The target is an ABM domain-containing protein from Actinomycetes, possibly one domain of it: MLVVTRLRTPSGPDTPSGPGNPDPAAEQGLREGLLRALAILAAKPGYVGGGVGRNIDDPTLWVLTTHWKNVGSYRRALGSYEGKMHIQPLMVHALDEPSAYEVVEEGTDLNEARSRSLG

The starting binder is a nanobody (VHH): QVQLQESGGGLVQPGGSLRLSCAASGFTIDKATMSWVRQAPGEGREWVSSIFVDLGSTYYADSVKGRFTIARDNVKNTLYLLMDSLKSDDTAVYYCARFSQSDGPYSWGQGTQVTVSS

Co-folded model of the target and the binder:
């Protein structure tokens, strides 16, 4: 189970922000929140690995990546008290795009790979 | 197919109260995690509150704890935000959002304006 969440640095009212030039306070807040989120997720059962990154060409674009044994492990991690309190607020900055992917390797049978709405 | 429509915003004095509504269609509201998110002019989005799909557990931002209450009416398929003891800092557009358990927010309403001024 691979999870890739891309996020945009929020704009601040008191900082002159242009494309590719984020508000420093907003960037620091997002950075701290993402590293905290990664630490919370890394402590949960079924976590395999992950990281936080910032796009090398667009410093307003960030990524949180995680790898899980299965979708159930990921959902339980998000459903924890810490997930609800500390990860949910960050997701308001996420791009409106799918984040959750099944792992594909040589020989993977994708007959259950059909997308389902989980809403 | 999924639609969220906020209403109930308006002008209110400091210390006043307001109830926001979010009418949902295209899904059953108790089968989703629902959130209120606000955005003041020139600021980024701020998460306000969520009611989770599990047993309906509720969570609040520190800035609104004790003043705001999130609730849902499964018969009317409607989400509410009951706002008490309003302050000028609560002035914002308030959005209802449907969150996926896997992907975060993926449906948003159009917002309702709340203005707190004397």
């Amino acid at each position: 189970m691979l999870v890739v969440t891309r996020l945009r640095t929020p704009s601040g009212p008191d900082t002159p922000s242009g494309p590719g030039n984020p508000d420093p306070a907003a960037e620091q807040g997002l950075r701290e929140g993402l590293l905290r989120a990664l630490a919370i997720l890394a402590a949960k059962p079924g976590y395999v690995g992950g990281g936080v990154g910032r796009n090398i060409d667009d410093p307003t674009l960030w990524v949180l990546t995680t790898h899980w044994k299965n979708v159930g492990s990921y959902r339980r991690a998000l459903g924890s008290y810490e997930g609800k309190m500390h990860i949910q607020p960050l997701m308001v900055h996420a791009l409106d795009e799918p984040s959750a992917y099944e792992v594909v390797e040589e020989g993977t049978d994708l007959n259950e790979a059909r997308s389902r709405s989980l809403g | 197919q999924v639609q969220l429509q906020e209403s109930g915003g308006g002008l209110v004095q400091p210390g006043g109260s307001l109830r926001l509504s979010c009418a949902a269609s295209g899904f059953t509201i108790d089968k989703a995690t629902m959130s209120w998110v606000r955005q003041a002019p020139g600021e980024g989005r701020e998460w306000v509150s969520s009611i989770f799909v599990d047993l309906g557990s509720t969570y609040y931002a520190d800035s609104v704890k004790g003043r705001f209450t999130i609730a849902r009416d499964n018969v009317k398929n409607t989400l509410y935000l009951l706002m008490d003891s309003l302050k000028s800092d609560d002035t914002a557009v308030y959005y209802c959002a449907r969150f996926s358990q896997s992907d975060g927010p993926y449906s948003w309403g159009q917002g309702t304006q709340v203005t707190v001024s004397s």

The site combines a helical surface, including target Tyr74, Tyr81, Lys84, Met85, Gln88, Met91 and Val92, with a loop around target Pro98 and Ser99. At the start, CDR2 surrounds target Lys84, framework side chains cover target Pro89 and Val92, and CDR3 reaches from the helices to the loop. Each chain is numbered sequentially, without an antibody scheme, and residues not labelled as the target's are the binder's. All structures and effects on binding come from computation, not experiment. Each candidate is built on, and compared with, the best design so far, called the reference.

Were the binder to take on p.Asp54Tyr and p.Arg98His, the predicted result would be weaker binding. In CDR2, Asp54 forms a salt bridge with target Lys84 that neutral tyrosine cannot reproduce, while Arg98 in CDR3 has no stable target contact. The candidate cannot be placed reliably, so blaming the lost charge pair is an inference.

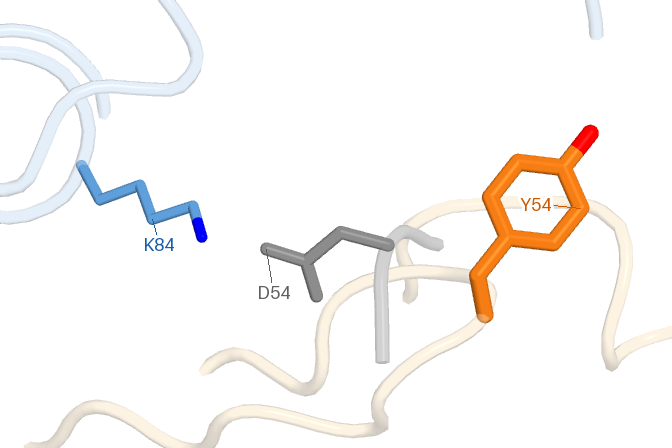
Close-up of p.Asp54Tyr laid onto the reference pose near target Lys84, with the old side chain gray, the new one orange and target residues blue. Each close-up shows one of several predicted models, with close polar atoms joined by dashes; the text goes by what most predictions agree on, which may be fewer bonds.

The pair p.Ser57Asp and p.Pro105Phe is evaluated for binding, and the prediction is strongly favorable. Asp57 in CDR2 turns a hydrogen bond with target Lys84 into a salt bridge. In CDR3, Pro105 rests on target Met91, whereas the larger Phe105 lies along target Asp96, Glu97 and Pro98, and Tyr106 now covers target Met91 and Val92. Charge pairing and added burial may both contribute, outweighing some contacts lost by Ser102 and Asp103. This candidate becomes the reference.

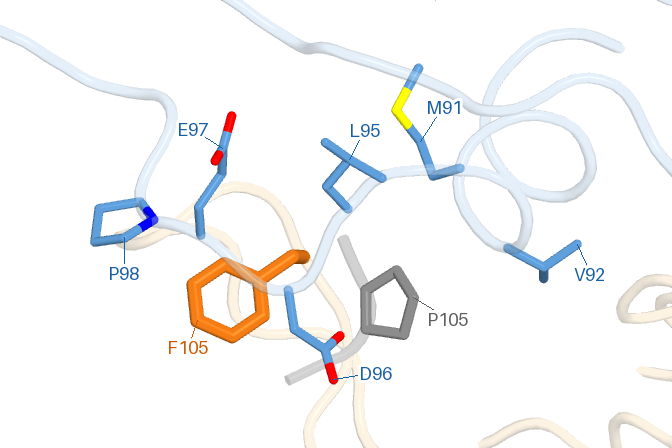
Mutation p.Pro105Phe with target Met91, Val92 and Leu95 to Pro98.

For p.Asp57Gly with p.Ser102Ala, the computed binding outlook is negative. Glycine gives up the salt bridge to target Lys84, and nearby Tyr59 loses its packing against target Tyr81 and Lys84. Position 102 in CDR3 only grazes the target with either side chain, which suggests that the cost arises in CDR2.

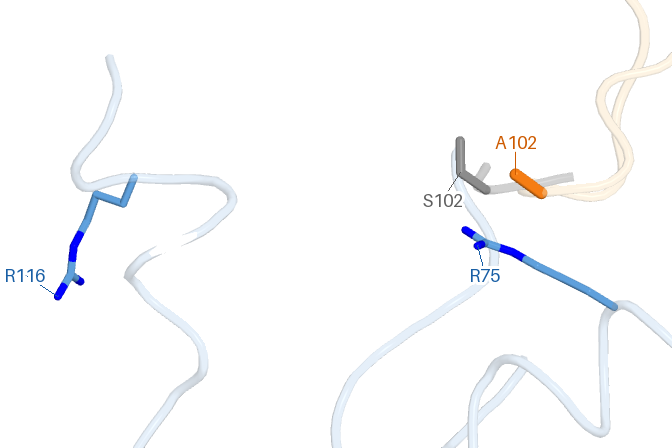
Mutation p.Ser102Ala with target Arg75 and Arg116.

The next candidate carries p.Asp57Ser and p.Tyr106Phe. Predicted affinity worsens. Ser57 merely brushes target Lys84, without the aspartate's charge pairing. Phe106 still covers target Met91 and Val92 but lacks the hydroxyl that bonds to target Gln88, and framework Val37 parts from target Val92. Either polar loss could matter.

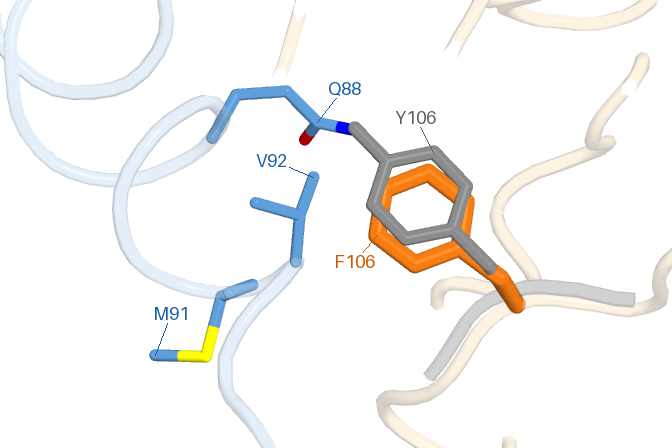
Mutation p.Tyr106Phe with target Gln88, Met91 and Val92.

Were the reference to acquire p.Phe52Arg and p.Phe105Asn, a large loss of binding would be expected. Both mutations remove aromatic packing: that of CDR2 Phe52 against target Lys84 and Gln88, and that of Phe105 against the target loop. Arginine might also repel the lysine, but no dependable pose is available to check this.

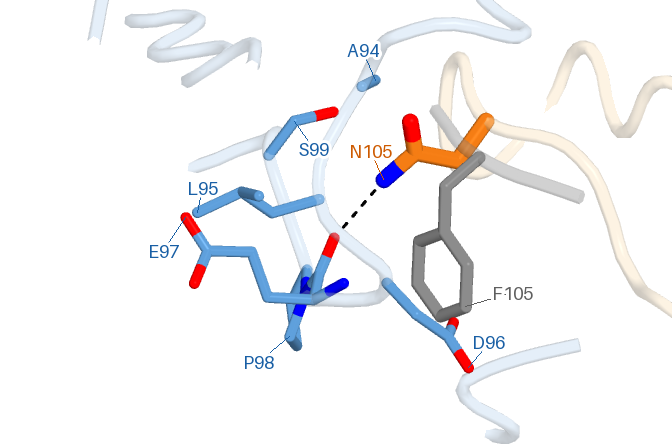
Mutation p.Phe105Asn with target Ala94 to Ser99.

On evaluation of p.Asp57Arg and p.Tyr59Trp, the computed call on binding is unfavorable. Arg57 trades the salt bridge for a glancing contact with target Tyr81, and Asp54 also loses its bridge to target Lys84. Trp59 meets target Tyr81 and Met85, where tyrosine meets target Tyr81 and Lys84. The charge reversal plausibly makes CDR2 a poorer partner for the lysine.

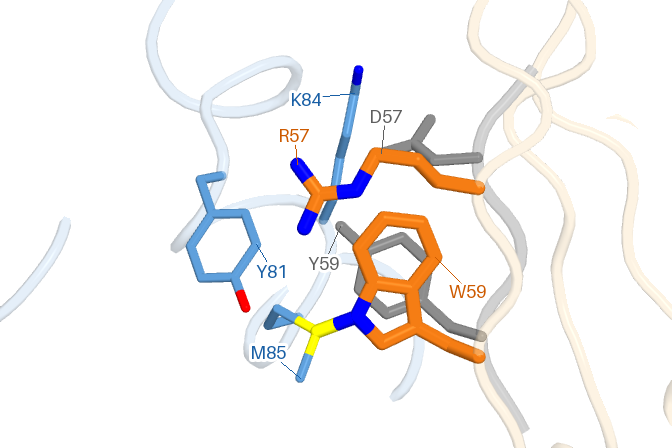
Mutations p.Tyr59Trp and p.Asp57Arg with target Tyr81, Lys84 and Met85.

With p.Phe52Gln and p.Asp57Tyr, the predicted binding outlook is strongly negative. Gln52 touches and hydrogen-bonds to target Lys84 but does not replace the ring's packing against target Gln88. Tyr57 finds no lasting partner, and the salt bridges from positions 54 and 57 disappear. New contacts from Arg45 and Gln101 apparently fall well short of compensating.

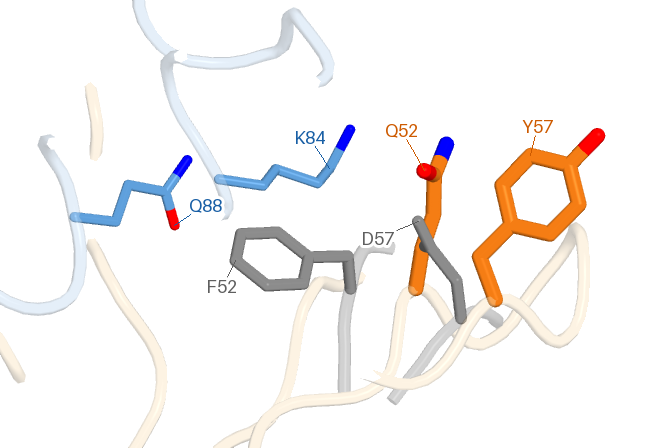
Mutations p.Phe52Gln and p.Asp57Tyr with target Lys84 and Gln88.

Mutations p.Asp57Ser and p.Gly104Arg enter together. Modelled affinity declines. Where CDR3 Gly104 hardly reaches the target, arginine forms a salt bridge with target Asp96 and lies against target Glu97. However, the pose shifts, hydrogen bonds rearrange, Phe105 leaves target Glu97 and Tyr106 leaves target Met91. Because Ser57 also forfeits the bridge to target Lys84, the arginine's own effect is unresolved.

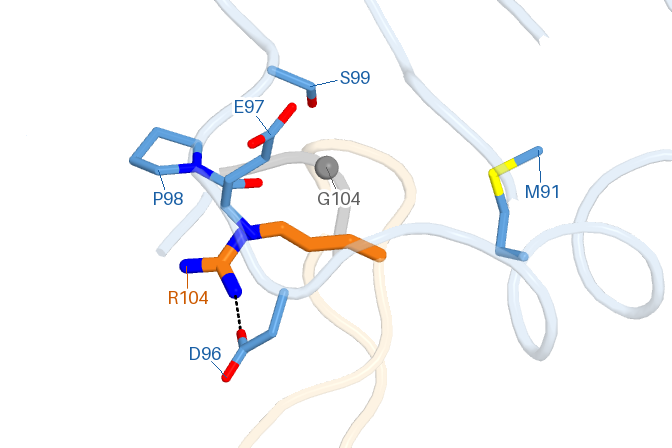
Mutation p.Gly104Arg with target Met91 and Asp96 to Ser99.

Were the binder to adopt p.Asp103Arg and p.Tyr106Leu, the predicted result would be improved binding. Neither new CDR3 residue holds a steady contact here, although Asp103 bonds through its backbone to target Ser99, and Tyr106 engages target Gln88, Met91 and Val92. Their own contacts therefore do not explain the gain. It may come from a shifted pose, in which Phe105 settles onto the hydrophobic side chains of target Met91 and Val92, and framework Arg45 also reaches that valine. This candidate becomes the reference.

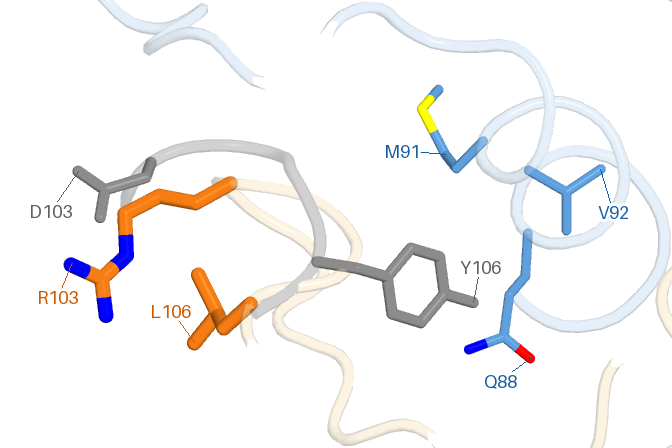
Mutations p.Tyr106Leu and p.Asp103Arg with target Gln88, Met91 and Val92.

The combination of p.Asp57Ser and p.Phe99Leu is assessed, and its predicted effect on binding is unfavorable. Ser57 offers target Lys84 a hydrogen bond in place of a salt bridge. In CDR3, Phe99 sits against target Gln88 and Met91, whereas the smaller leucine only skims the glutamine. Lost charge and lost packing cannot be separated here.

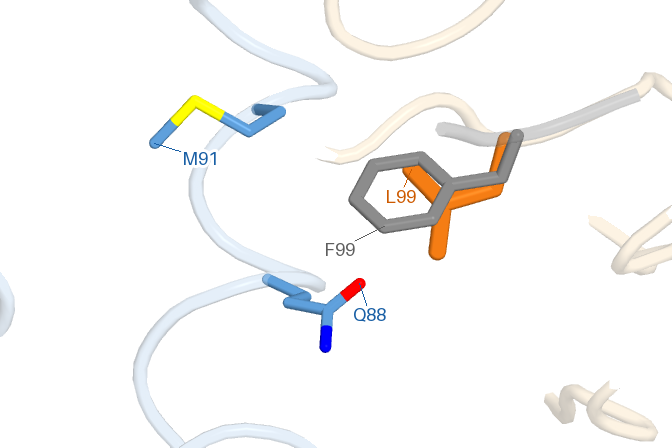
Mutation p.Phe99Leu with target Gln88 and Met91.

For p.Tyr59Asp with p.Gln101Arg, the modelled binding outlook is sharply negative. In the reference, Tyr59 spans target Tyr81, Lys84 and Met85, and CDR3 Gln101 leans on target Leu78. A short, charged aspartate seems a poor substitute for the ring, even near a lysine. The candidate has no trustworthy pose, however, and Arg101 may share the blame.

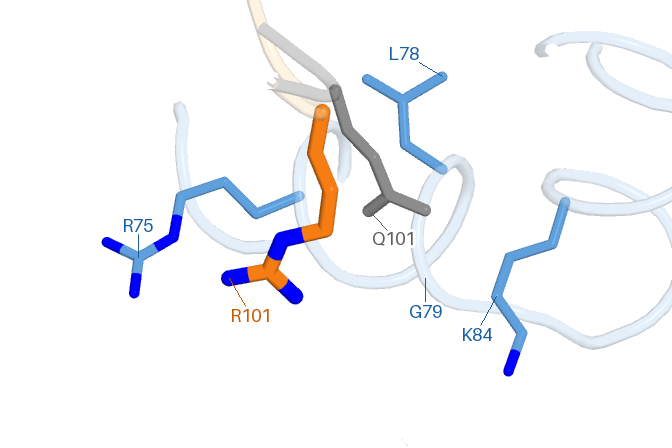
Mutation p.Gln101Arg with target Arg75, Leu78, Gly79 and Lys84.

Another candidate introduces p.Tyr59Gln and p.Phe99Pro. Expected affinity falls steeply. The mutations remove the rings covering target Tyr81, Lys84 and Met85 on one side and target Gln88 and Met91 on the other. Proline may also distort the base of CDR3. With the pose uncertain, this reading rests on the reference contacts.

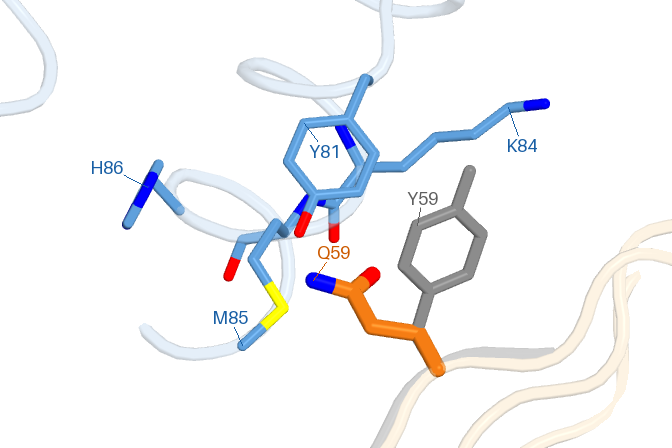
Mutation p.Tyr59Gln laid onto the reference pose, with target Tyr81, Lys84, Met85 and His86.

Were CDR2 to take on p.Ser50Gly and p.Phe52Ser, binding would be predicted to weaken. Position 50 has no persistent contact in either model. Ser52 scarcely reaches target Lys84, whereas the ring packs against both it and target Gln88. Asp54 loses its salt bridge, and Tyr59 exchanges target Tyr81 for target Gln88. As Gln52 also coincides with loss of that bridge, Phe52 may help position the lysine.

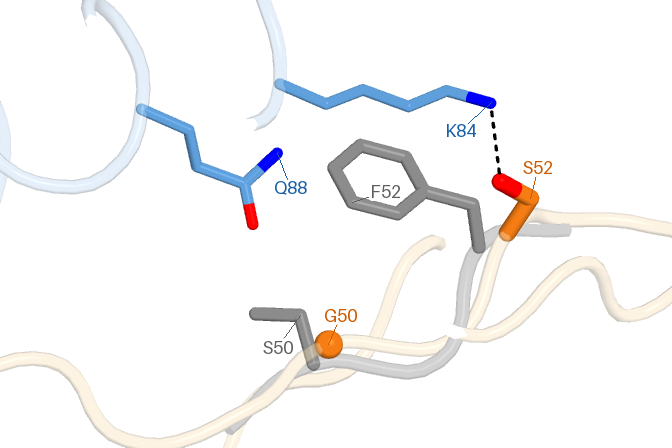
Mutations p.Phe52Ser and p.Ser50Gly with target Lys84 and Gln88.

When p.Leu55Asp and p.Gln101Glu are evaluated, the computed call on binding is favorable. Asp55 replaces an unengaged CDR2 leucine and forms a salt bridge with target Lys84, while Asp57 relinquishes its own. Glu101 keeps the contact with target Leu78 and adds a backbone hydrogen bond to target Tyr74. Ser35 and Trp47 gain contacts with target Gln88, and Ser102 pairs backbone to backbone with target Ser99. The benefit may be spread across these changes, and the candidate becomes the reference.

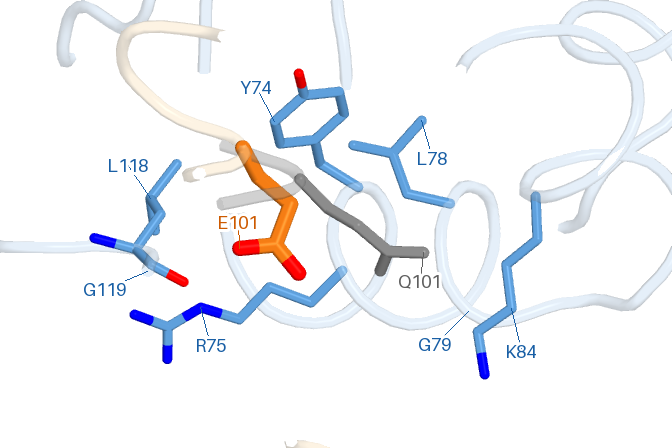
Mutation p.Gln101Glu with target residues including Tyr74, Arg75, Leu78 and Lys84.

With p.Ser35Gly and p.Tyr59Arg, the predicted binding outlook is negative. Glycine removes the CDR1 hydrogen bond to target Gln88, and the bond from Trp47 to that residue goes too. Arg59 retains the tyrosine's packing partners but brings positive charge near target Lys84, which loses Asp54 and regains Asp57. Either the thinner hydrogen bonding or the added charge could be responsible.

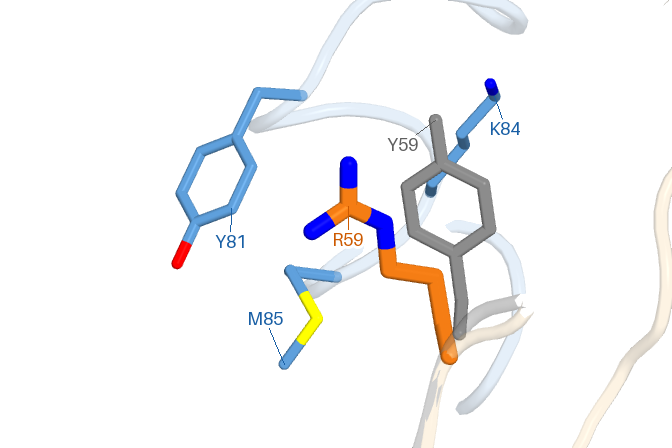
Mutation p.Tyr59Arg with target Tyr81, Lys84 and Met85.

CDR3 receives p.Phe99Asp and p.Ser102Tyr. Computed affinity worsens greatly. Asp99 hydrogen-bonds to target Gln88 but abandons the ring's packing, including that on target Met91. Tyr102 contacts target Tyr74 and Arg75 in place of the serine's partners, target Ser99 and Leu118. Ser35 and Trp47 also lose their bonds to target Gln88. A carboxylate in a packed position is probably costly, though its effect is not isolated.

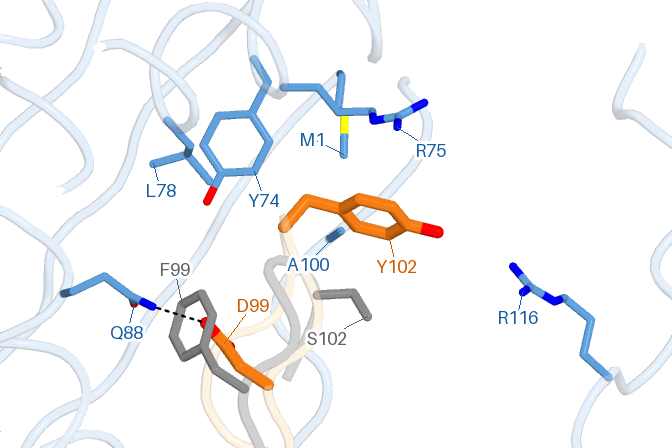
Mutations p.Ser102Tyr and p.Phe99Asp with target residues including Tyr74, Arg75, Leu78 and Gln88.

The best design overall carries p.Leu55Asp, p.Ser57Asp, p.Gln101Glu, p.Asp103Arg, p.Pro105Phe and p.Tyr106Leu: QVQLQESGGGLVQPGGSLRLSCAASGFTIDKATMSWVRQAPGEGREWVSSIFVDDGDTYYADSVKGRFTIARDNVKNTLYLLMDSLKSDDTAVYYCARFSESRGFLSWGQGTQVTVSS

It is predicted to bind far better than the start, with a confidently modelled interface. In this model Arg103, unengaged when first introduced, forms a salt bridge with target Asp96 and lies against target Glu97 and Pro98.

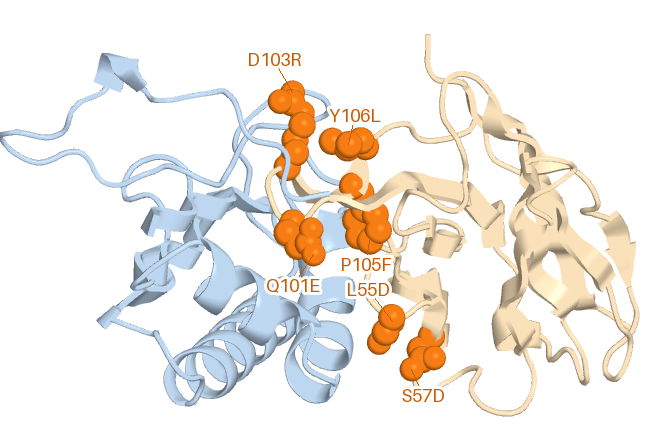
The whole final complex, with the target pale blue, the binder pale orange and side chains that differ from the start as orange spheres.

Because the mutations come in pairs, preferences at single positions are inferred. The predictions favor an acidic CDR2 around target Lys84, with Asp54 and Asp55 as its final partners. Every candidate replacing Asp57 fares worse, although none of those contains Asp55. They also favor aromatic side chains on the helical surface: Phe52 against target Lys84 and Gln88, Tyr59 across target Tyr81 and Met85, Phe99 on target Gln88 and Met91, and Phe105 over target Met91 and Val92. Ser35, Trp47 and Ser50 supply hydrogen bonds to target Gln88, Val37 and Arg45 pack against target Val92, and the backbone at positions 101 and 102 bonds to target Tyr74 and Ser99. The predictions disfavor positive charge near target Lys84 and the exchange of these interface rings for smaller or polar side chains, even when the replacement gains a hydrogen bond.